The target was a MoaD/ThiS family protein from Chloroflexota.

Target sequence: MATVRIPSPLRRYTNGQSKVESSGASVNEIIESLEAQYPGVKARLCDDSGQIKRYVNVFVNDEEIRTLQGGDTPVGDKDEVSIIPAMAGGQS

Starting antibody Fv, with each chain numbered sequentially: VH: EVQLVQSGAEVKKPGASVKVSCKASGYTFTKFPMHWVRQAPGQGLEWIGYISPKSGEATYARKFQGRVTMTADTSTSTVYMELSSLRSEDTAVYYCARTLRPPLTEFAYWGQGTLVTVSS VL: DVQVTQSPSSLSASVGDRVTITCRSSQSKSWLGDDNDLSWYLHKPGKAPQLLIYEVSKRASGVPDRFSGSGSGTDFTLTISSLQPEDFATYYCQQLYDDVYTFGQGTKVEIK

This is the structural model for those sequences.
């Protein structure tokens, strides 16, 4: 399982934890596994189409996934996935 | 029913430490963070921080960073809050509190409070 | 840090009066665009605080209809439509911004 770093605004969904374990071979699968463990977290990360929101940055081992394969970016068991706010603000 | 039962009143001298306990019952202990809030005489409510009993990870308000330590014992469903380097302004009633349910953030359940008196 | 300011700091009122307490926050929304996580508490000496209102306007279980909450953005209001003898207490608003919980300084409601 990969380690996922949870930003402060999302810790209300993860029982106050800044790091959680999640399974999946890709970033999209990691997010699905997070949602299964912590209902409601996916809606904060993804839009209705399942795309990661523009003001949510996701990193795999310090590389931002939009420079890689986006949600299809491979994730291994020793990888660290970081979810980081992009300071977008203003979303209703 | 959810119950939070705290340890008894403490009297301490400046420079000492105090450790207050909060025993939880009536719910799955590891499912909810436990918060600590205090009120000094003539002052308002002040949030100290919380601990996740599942991971043992704690988050502290900036004012208390470096002086507070929270721990959890899952075998007894008890959290502890230790405050060090006590000063007279740390005299307060200390409460443990739990939110209503994830992801809600309001404190619906409170312990009875523990008076900590710091006097020379 | 988030600042939460209540107004007034204290007031005197009679049983039956309409009482209005305001709460102003320095922050209106989380980074994710969520609604403001604002709640109201009642606190009496010697007792634990009691949750009155959560999510701006929702009454907690067992809270009488005379208590109502409203507001948006940075400005929020607790209204007690007809003050009762048991309502003389100190009232606190509380906001969560990111992972930081901030209480207002309190509003003491005293009998006239």
């Amino acid at each position: 399982m990969a380690t996922v770093r949870i930003p402060s605004p999302l810790r209300r969904y993860t029982n106050g934890q800044s790091k959680v374990e999640s399974s999946g071979a890709s970033v999209n699968e990691i997010i699905e596994s997070l949602e299964a463990q912590y209902p409601g977290v996916k809606a904060r990360l993804c839009d209705d189409s399942g795309q990661i929101k523009r003001y949510v940055n996701v990193f795999v081992n310090d590389e931002e996934i939009r420079t890689l394969q986006g949600g299809d970016t491979p994730v291994g068991d020793k990888d660290e996935v970081s979810i980081i706010p992009a300071m977008a603000g203003g979303q209703s | 029913e959810v119950q939070l039962v705290q340890s008894g009143a403490e009297v301490k001298k400046p420079g000492a430490s105090v450790k207050v306990s909060c025993k939880a019952s009536g719910y799955t202990f590891t499912k909810f963070p436990m918060h600590w809030v205090r009120q000094a005489p003539g002052q308002g409510l002040e949030w100290i921080g919380y601990i996740s009993p599942k991971s043992g990870e704690a988050t502290y308000a900036r004012k208390f960073q470096g002086r507070v330590t929270m721990t959890a014992d899952t075998s007894t469903s008890t959290v502890y809050m230790e405050l060090s380097s006590l000063r007279s302004e740390d005299t307060a009633v200390y409460y443990c509190a739990r939110t209503l349910r994830p992801p809600l953030t309001e404190f619906a359940y409170w312990g009875q409070g523990t008076l900590v008196t710091v006097s020379s | 840090d988030v600042q939460v300011t209540q107004s007034p700091s204290s007031l005197s009122a009679s049983v039956g009066d309409r009482v209005t307490i305001t709460c102003r926050s320095s922050q209106s929304k989380s980074w994710l665009g969520d609604d403001n996580d604002l709640s109201w508490y009642l606190h009496k000496p010697g007792k634990a605080p009691q949750l009155l209102i959560y999510e701006v306007s929702k009454r907690a279980s067992g809270v009488p209809d005379r208590f109502s909450g409203s507001g948006s953005g940075t400005d929020f209001t607790l209204t007690i439509s007809s003050l009762q003898p048991e309502d003389f207490a100190t009232y606190y608003c509380q906001q969560l911004y990111d992972d930081v919980y901030t209480f207002g300084q309190g509003t003491k409601v005293e009998i006239k």

All structures and outcomes described here came from computational prediction, and none was measured.

The first variant combined heavy-chain Y50N with light-chain D99N, and its predicted affinity was about the same as that of the starting design, which remained the parent. The short asparagine at position 50 gave up the tyrosine's contact with target G16, while N99 rested against target S8 as the aspartate had. Neither the ring nor the charge appeared essential here.

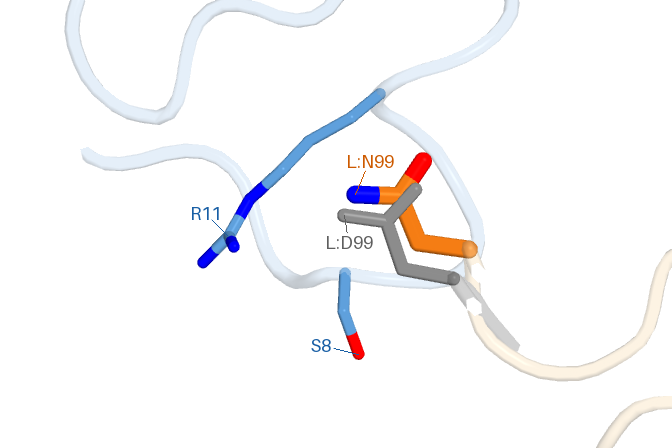
Light-chain D99N beside target S8 and R11, with the old side chain gray, the new one orange and target residues blue. Throughout, dashed lines are the polar contacts of just the one model drawn; the text counts only contacts that most of the models share.

Heavy-chain P33A with light-chain G33S also left predicted affinity essentially unchanged. Alanine only grazed target N15, against which the proline had packed, and the new serine brushed target R44. Nearby, the light-chain L32 backbone gained a hydrogen bond to that arginine as light-chain D34 stopped packing against it. Gains and losses may have balanced, and the parent was kept.

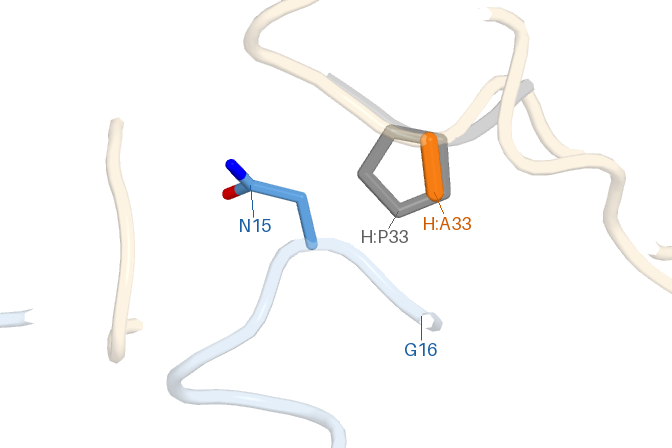
Heavy-chain P33A with target N15 and G16.

The single substitution heavy-chain S55Q made no appreciable difference to predicted affinity. Serine had hardly reached target Q17, whereas the longer glutamine packed against it and hydrogen-bonded to it and to the target K19 backbone. Such bonds often repay little more than the cost of displacing water, which may explain the result. Q55 was not retained.

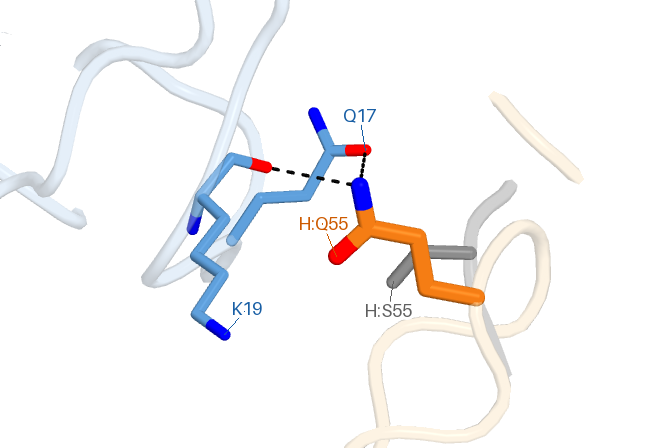
Heavy-chain S55Q with target Q17 and K19.

With heavy-chain E57L and light-chain W31F, predicted affinity was far lower. In the parent, E57 had hydrogen-bonded to the backbone and side chain of target S18, and W31 had lain against target P7, P9, V56 and P85. The variant could not be placed reliably on the target and was dropped. Leucine's side chain cannot form hydrogen bonds, a plausible cause, although the substitutions were not tested separately.

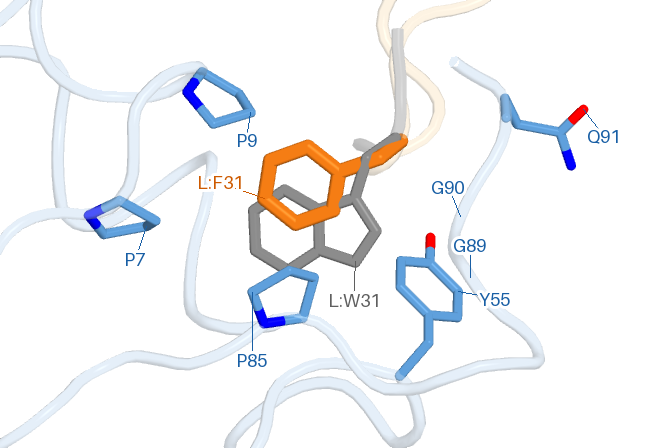
Light-chain W31F with target P7, P9, Y55, P85, G89, G90 and Q91.

Pairing heavy-chain P103W with light-chain W31M likewise gave a much lower predicted affinity, so the parent stood. P103 had fitted against target R12 and Y13, with its backbone hydrogen-bonded to the arginine. Exchanging a compact, rigid proline for tryptophan may have disturbed the CDR-H3 loop, but there was no dependable model of the complex, and M31 could have contributed.

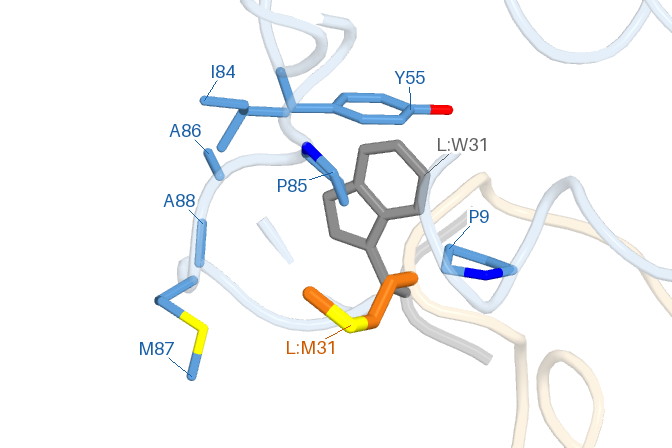
Light-chain W31M with target P9, Y55, I84, P85, A86, M87 and A88.

Next came heavy-chain S52T with light-chain W31L, and predicted affinity was higher. Threonine preserved the serine's hydrogen bond to the target N15 backbone, while its packing moved from target G16 to Q17. Leucine left the tryptophan's proline-rich patch and settled against target Y55. A branched aliphatic side chain can fit well on an aromatic ring, but either substitution might have supplied the gain. This variant became the parent.

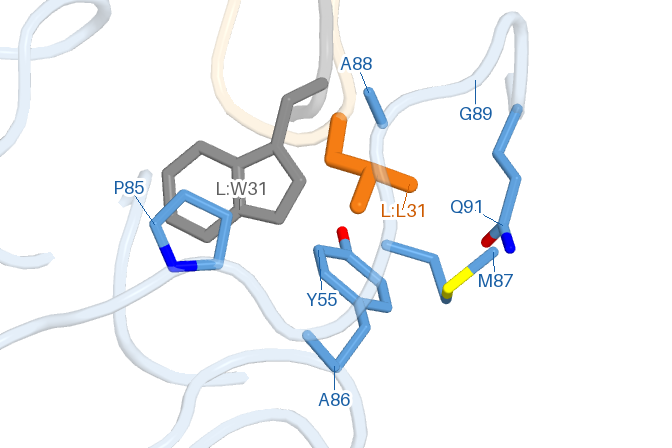
Light-chain W31L with target Y55, P85, A86, M87, A88, G89 and Q91.

Light-chain D37Q and D98L together lowered predicted affinity and were discarded. Q37 still touched target R12 but could not reproduce the aspartate's salt bridge, while L98 kept the contact with target P9. Light-chain D34 also lost its packing against target R44. Removing negative charge opposite these arginines was a likely cost, though its division between the substitutions was unknown.

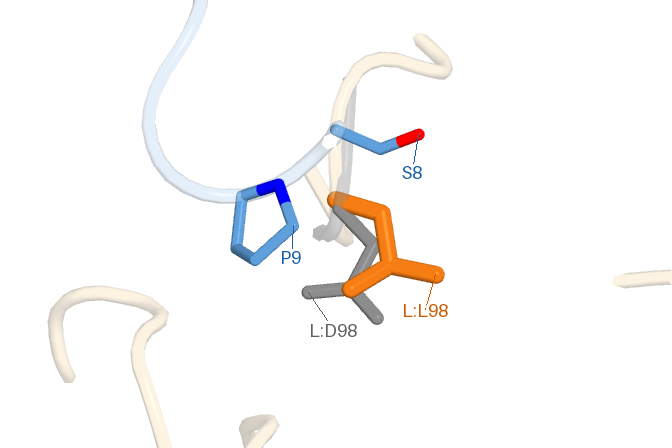
Light-chain D98L with target S8 and P9.

A variant carrying light-chain S28T and L32D roughly matched the parent in predicted affinity and did not replace it. Position 28 had no lasting target contact before or after. L32 had packed against target P9, L10, Y55 and P85. Aspartate kept only Y55 of these, but added a salt bridge to target K53 and a backbone hydrogen bond to target R44. Polar contacts seemed to compensate for lost hydrophobic ones.

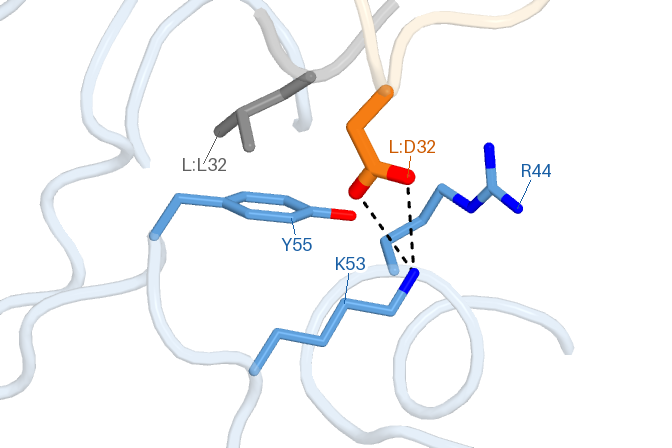
Light-chain L32D with target R44, K53 and Y55, the old binder superimposed on the new pose.

Heavy-chain Y50H, made alone, left predicted affinity about level. Histidine lay against target G16 as tyrosine had, and heavy-chain E57 picked up contact with target Q17. Glycine leaves its backbone accessible to a flat ring, and either ring apparently served in this setting. The parent kept Y50.

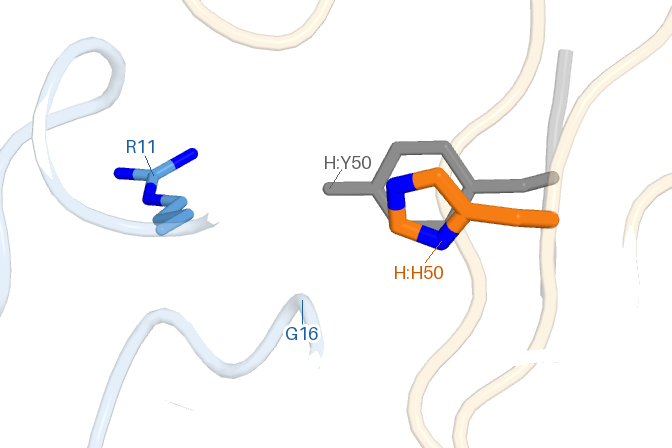
Heavy-chain Y50H with target R11 and G16.

When heavy-chain E57H was combined with light-chain L96D, predicted affinity fell steeply. No trustworthy binding arrangement emerged, and the variant was set aside. E57 had hydrogen-bonded to target S18, and L96 had packed against target R12. An aspartate near an arginine might look attractive, but any such benefit was presumably outweighed by losing the leucine's packing, the glutamate's bonds or both.

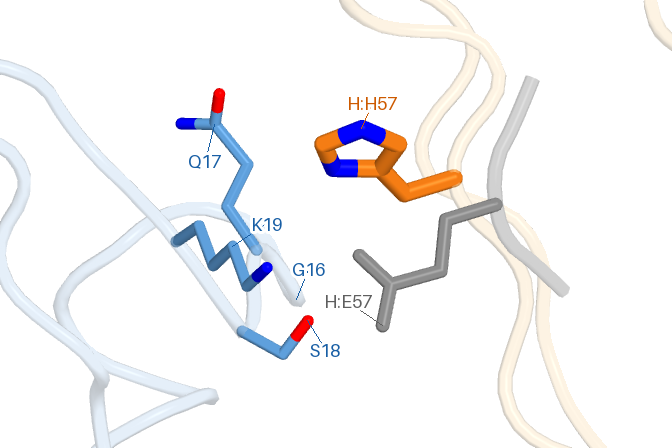
Heavy-chain E57H with target G16, Q17, S18 and K19.

Light-chain G33S, now on its own, had little effect on predicted affinity. Glycine had skimmed target R44, and serine made only glancing contact with target R12 and R44. The added hydroxyl seemed to find no firm partner, and the parent was unchanged.

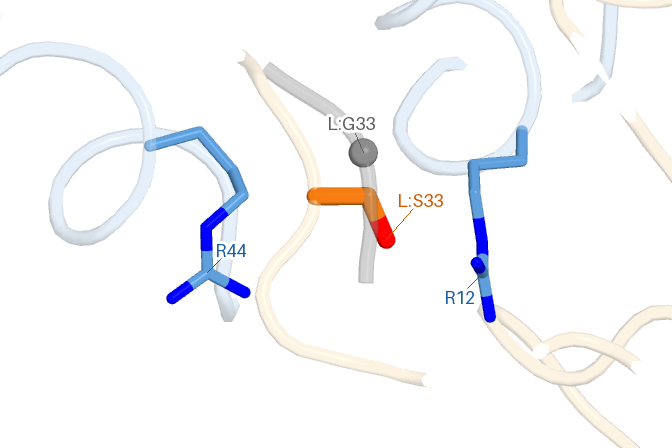
Light-chain G33S with target R12 and R44.

Heavy-chain T52S, a return to the starting residue, together with heavy-chain L104E raised predicted affinity. S52 kept the hydrogen bond to the target N15 backbone but gave up packing against target Q17. Whereas L104 had scarcely met target R12, E104 packed against it and used its own backbone to hydrogen-bond to the arginine, including the arginine's backbone. In exchange, heavy-chain P103 lost its hydrogen bond to that residue and heavy-chain T105 its packing. No salt bridge from E104 was modelled, so a better-seated loop was a plausible explanation, though neither substitution was isolated. Both passed into the new parent.

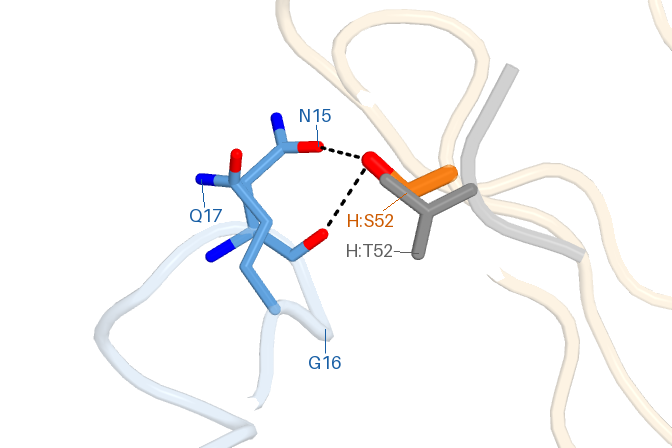
Heavy-chain T52S with target N15, G16 and Q17.

For heavy-chain S55E with A108G, predicted affinity was lower, and neither was kept. Position 55 still packed against target Q17, and position 108 had no stable target contact in either form. Elsewhere, heavy-chain E104 lost its backbone-to-backbone bond with target R12, and heavy-chain P103 and T105 regained their former hydrogen bond and packing there. The substitutions may have shifted CDR-H3 indirectly, since their own contacts did not explain the loss.

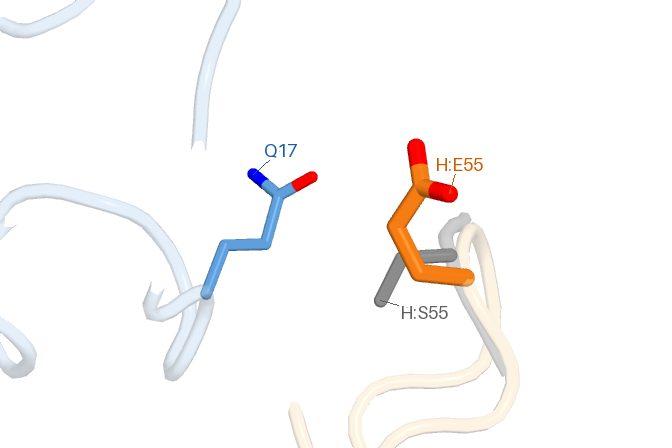
Heavy-chain S55E with target Q17.

Heavy-chain S52G and E57D produced a far lower predicted affinity. The complex could not be modelled with confidence, and the parent stayed. Glycine removed the hydroxyl from a residue that had bonded to the target N15 backbone. Aspartate preserved the charge at position 57 but was one methylene shorter, perhaps too short to reach target S18. Either change could have loosened the hold of CDR-H2.

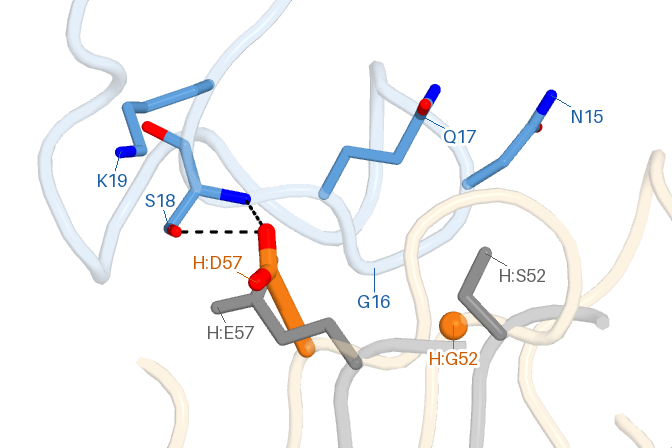
Heavy-chain E57D and S52G with target N15, G16, Q17, S18 and K19.

After heavy-chain E57F and light-chain S30I were introduced, predicted affinity was again much lower. The variant had no reliable placement and was abandoned. S30 had only brushed target P9, whereas E57 had been hydrogen-bonded to target S18 in a way that a phenyl ring cannot copy. This pointed toward position 57, without excluding crowding by the isoleucine.

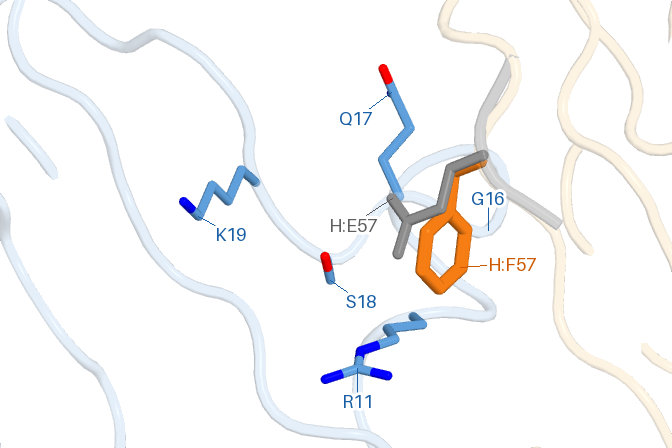
Heavy-chain E57F with target R11, G16, Q17, S18 and K19, the variant superimposed on the parent's pose.

The combination of heavy-chain S52I and light-chain D98P lowered predicted affinity sharply and was not carried forward. S52 had bonded to the target N15 backbone, and D98 had rested against target P9. Isoleucine added bulk without a hydroxyl, while proline removed a charge and could have strained CDR-L3. With the bound structure uncertain, both explanations remained conjecture.

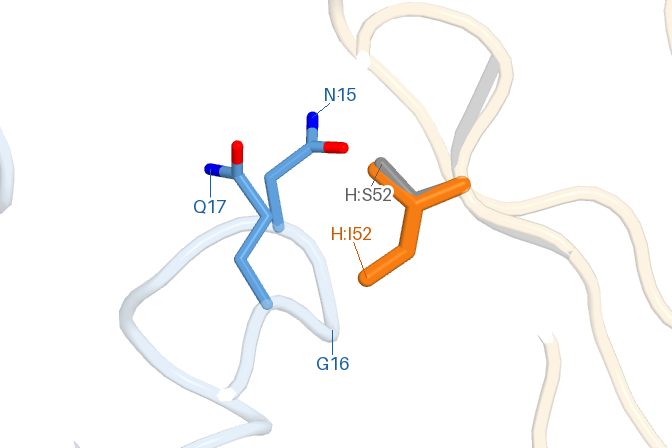
Heavy-chain S52I with target N15, G16 and Q17, the variant overlaid on the parent's pose.

Heavy-chain Y50H was then made in the current parent, and predicted affinity was higher. Histidine retained the packing against target G16 but lost a hydrogen bond that tyrosine had made to its backbone. Around it, heavy-chain K54 and S55 gained hydrogen bonds to target Y38 and Q17, respectively, and heavy-chain E57 gained packing against Q17, although heavy-chain S52 lost its bond to the target N15 backbone. The smaller ring may have let CDR-H2 settle more favorably. This substitution had been neutral before heavy-chain T52S and L104E, so its value appeared to depend on context. The variant became the parent.

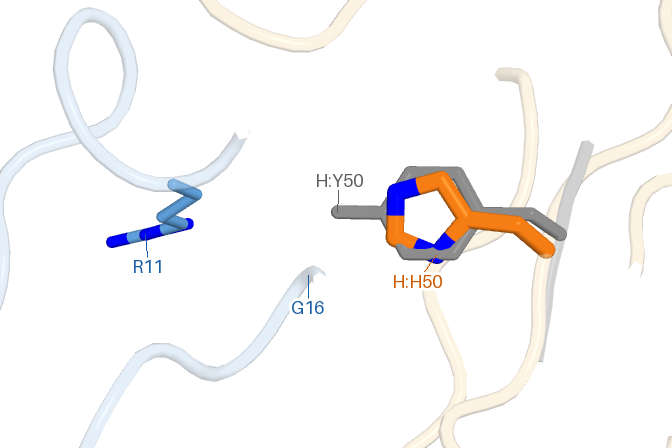
Heavy-chain Y50H with target R11 and G16.

With heavy-chain S55R and light-chain L31F, predicted affinity dropped far below the parent's. Arginine traded the serine's hydrogen bond and packing at target Q17 for a salt bridge with target E21. Phenylalanine stayed against target Y55 but contacted target A88 in place of M87. Hydrogen bonds from heavy-chain K54 to target Y38 and from the heavy-chain E104 backbone to target R12 were among the other losses. The new salt bridge apparently could not offset the wider disturbance, and the variant was discarded.

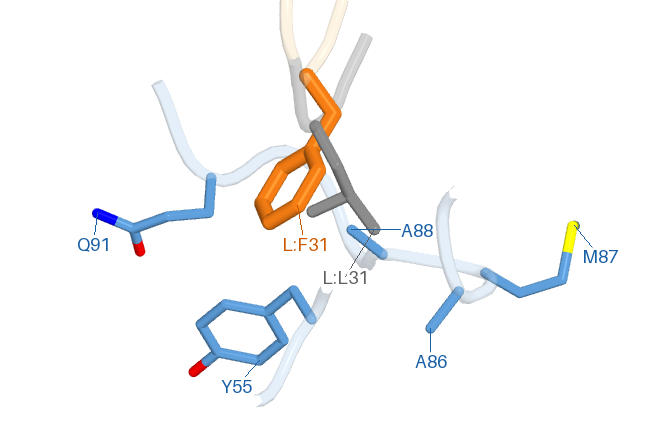
Light-chain L31F with target Y55, A86, M87, A88 and Q91.

The best design overall therefore carried heavy-chain Y50H and L104E and light-chain W31L, and its predicted affinity was far higher than that of the starting design.

Final sequence: VH: EVQLVQSGAEVKKPGASVKVSCKASGYTFTKFPMHWVRQAPGQGLEWIGHISPKSGEATYARKFQGRVTMTADTSTSTVYMELSSLRSEDTAVYYCARTLRPPETEFAYWGQGTLVTVSS VL: DVQVTQSPSSLSASVGDRVTITCRSSQSKSLLGDDNDLSWYLHKPGKAPQLLIYEVSKRASGVPDRFSGSGSGTDFTLTISSLQPEDFATYYCQQLYDDVYTFGQGTKVEIK

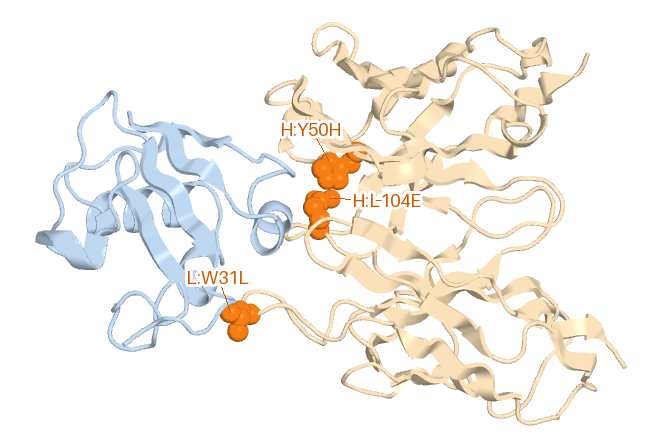
The whole final complex, with the target pale blue, the binder pale orange and side chains that differ from the start shown as orange spheres.

Along target N15 to S18, the predictions favored a compact, polar heavy-chain surface: histidine at position 50 against G16, a small hydroxyl-bearing residue at 52 beside N15, a neutral polar residue at 55 beside Q17, and glutamate at 57 bonded to S18. Around target R12, they favored heavy-chain P103 and E104 for packing and backbone hydrogen bonding, supported by acidic light-chain D37 and nonpolar light-chain L96. At target Y55 and its neighbors, they favored leucine at light-chain 31 and accepted either leucine or aspartate at light-chain 32, while light-chain D98 and D99 covered target S8 and P9.

The clearest change to avoid was replacement of heavy-chain E57, since every variant lacking it had far lower predicted affinity. The predictions also disfavored variants with glycine or isoleucine at heavy-chain 52, a charge at heavy-chain 55, tryptophan at heavy-chain 103, phenylalanine or methionine at light-chain 31, or loss of light-chain D37, L96 or D98. All these warnings came from paired substitutions, so the cost of each individual change remained an inference.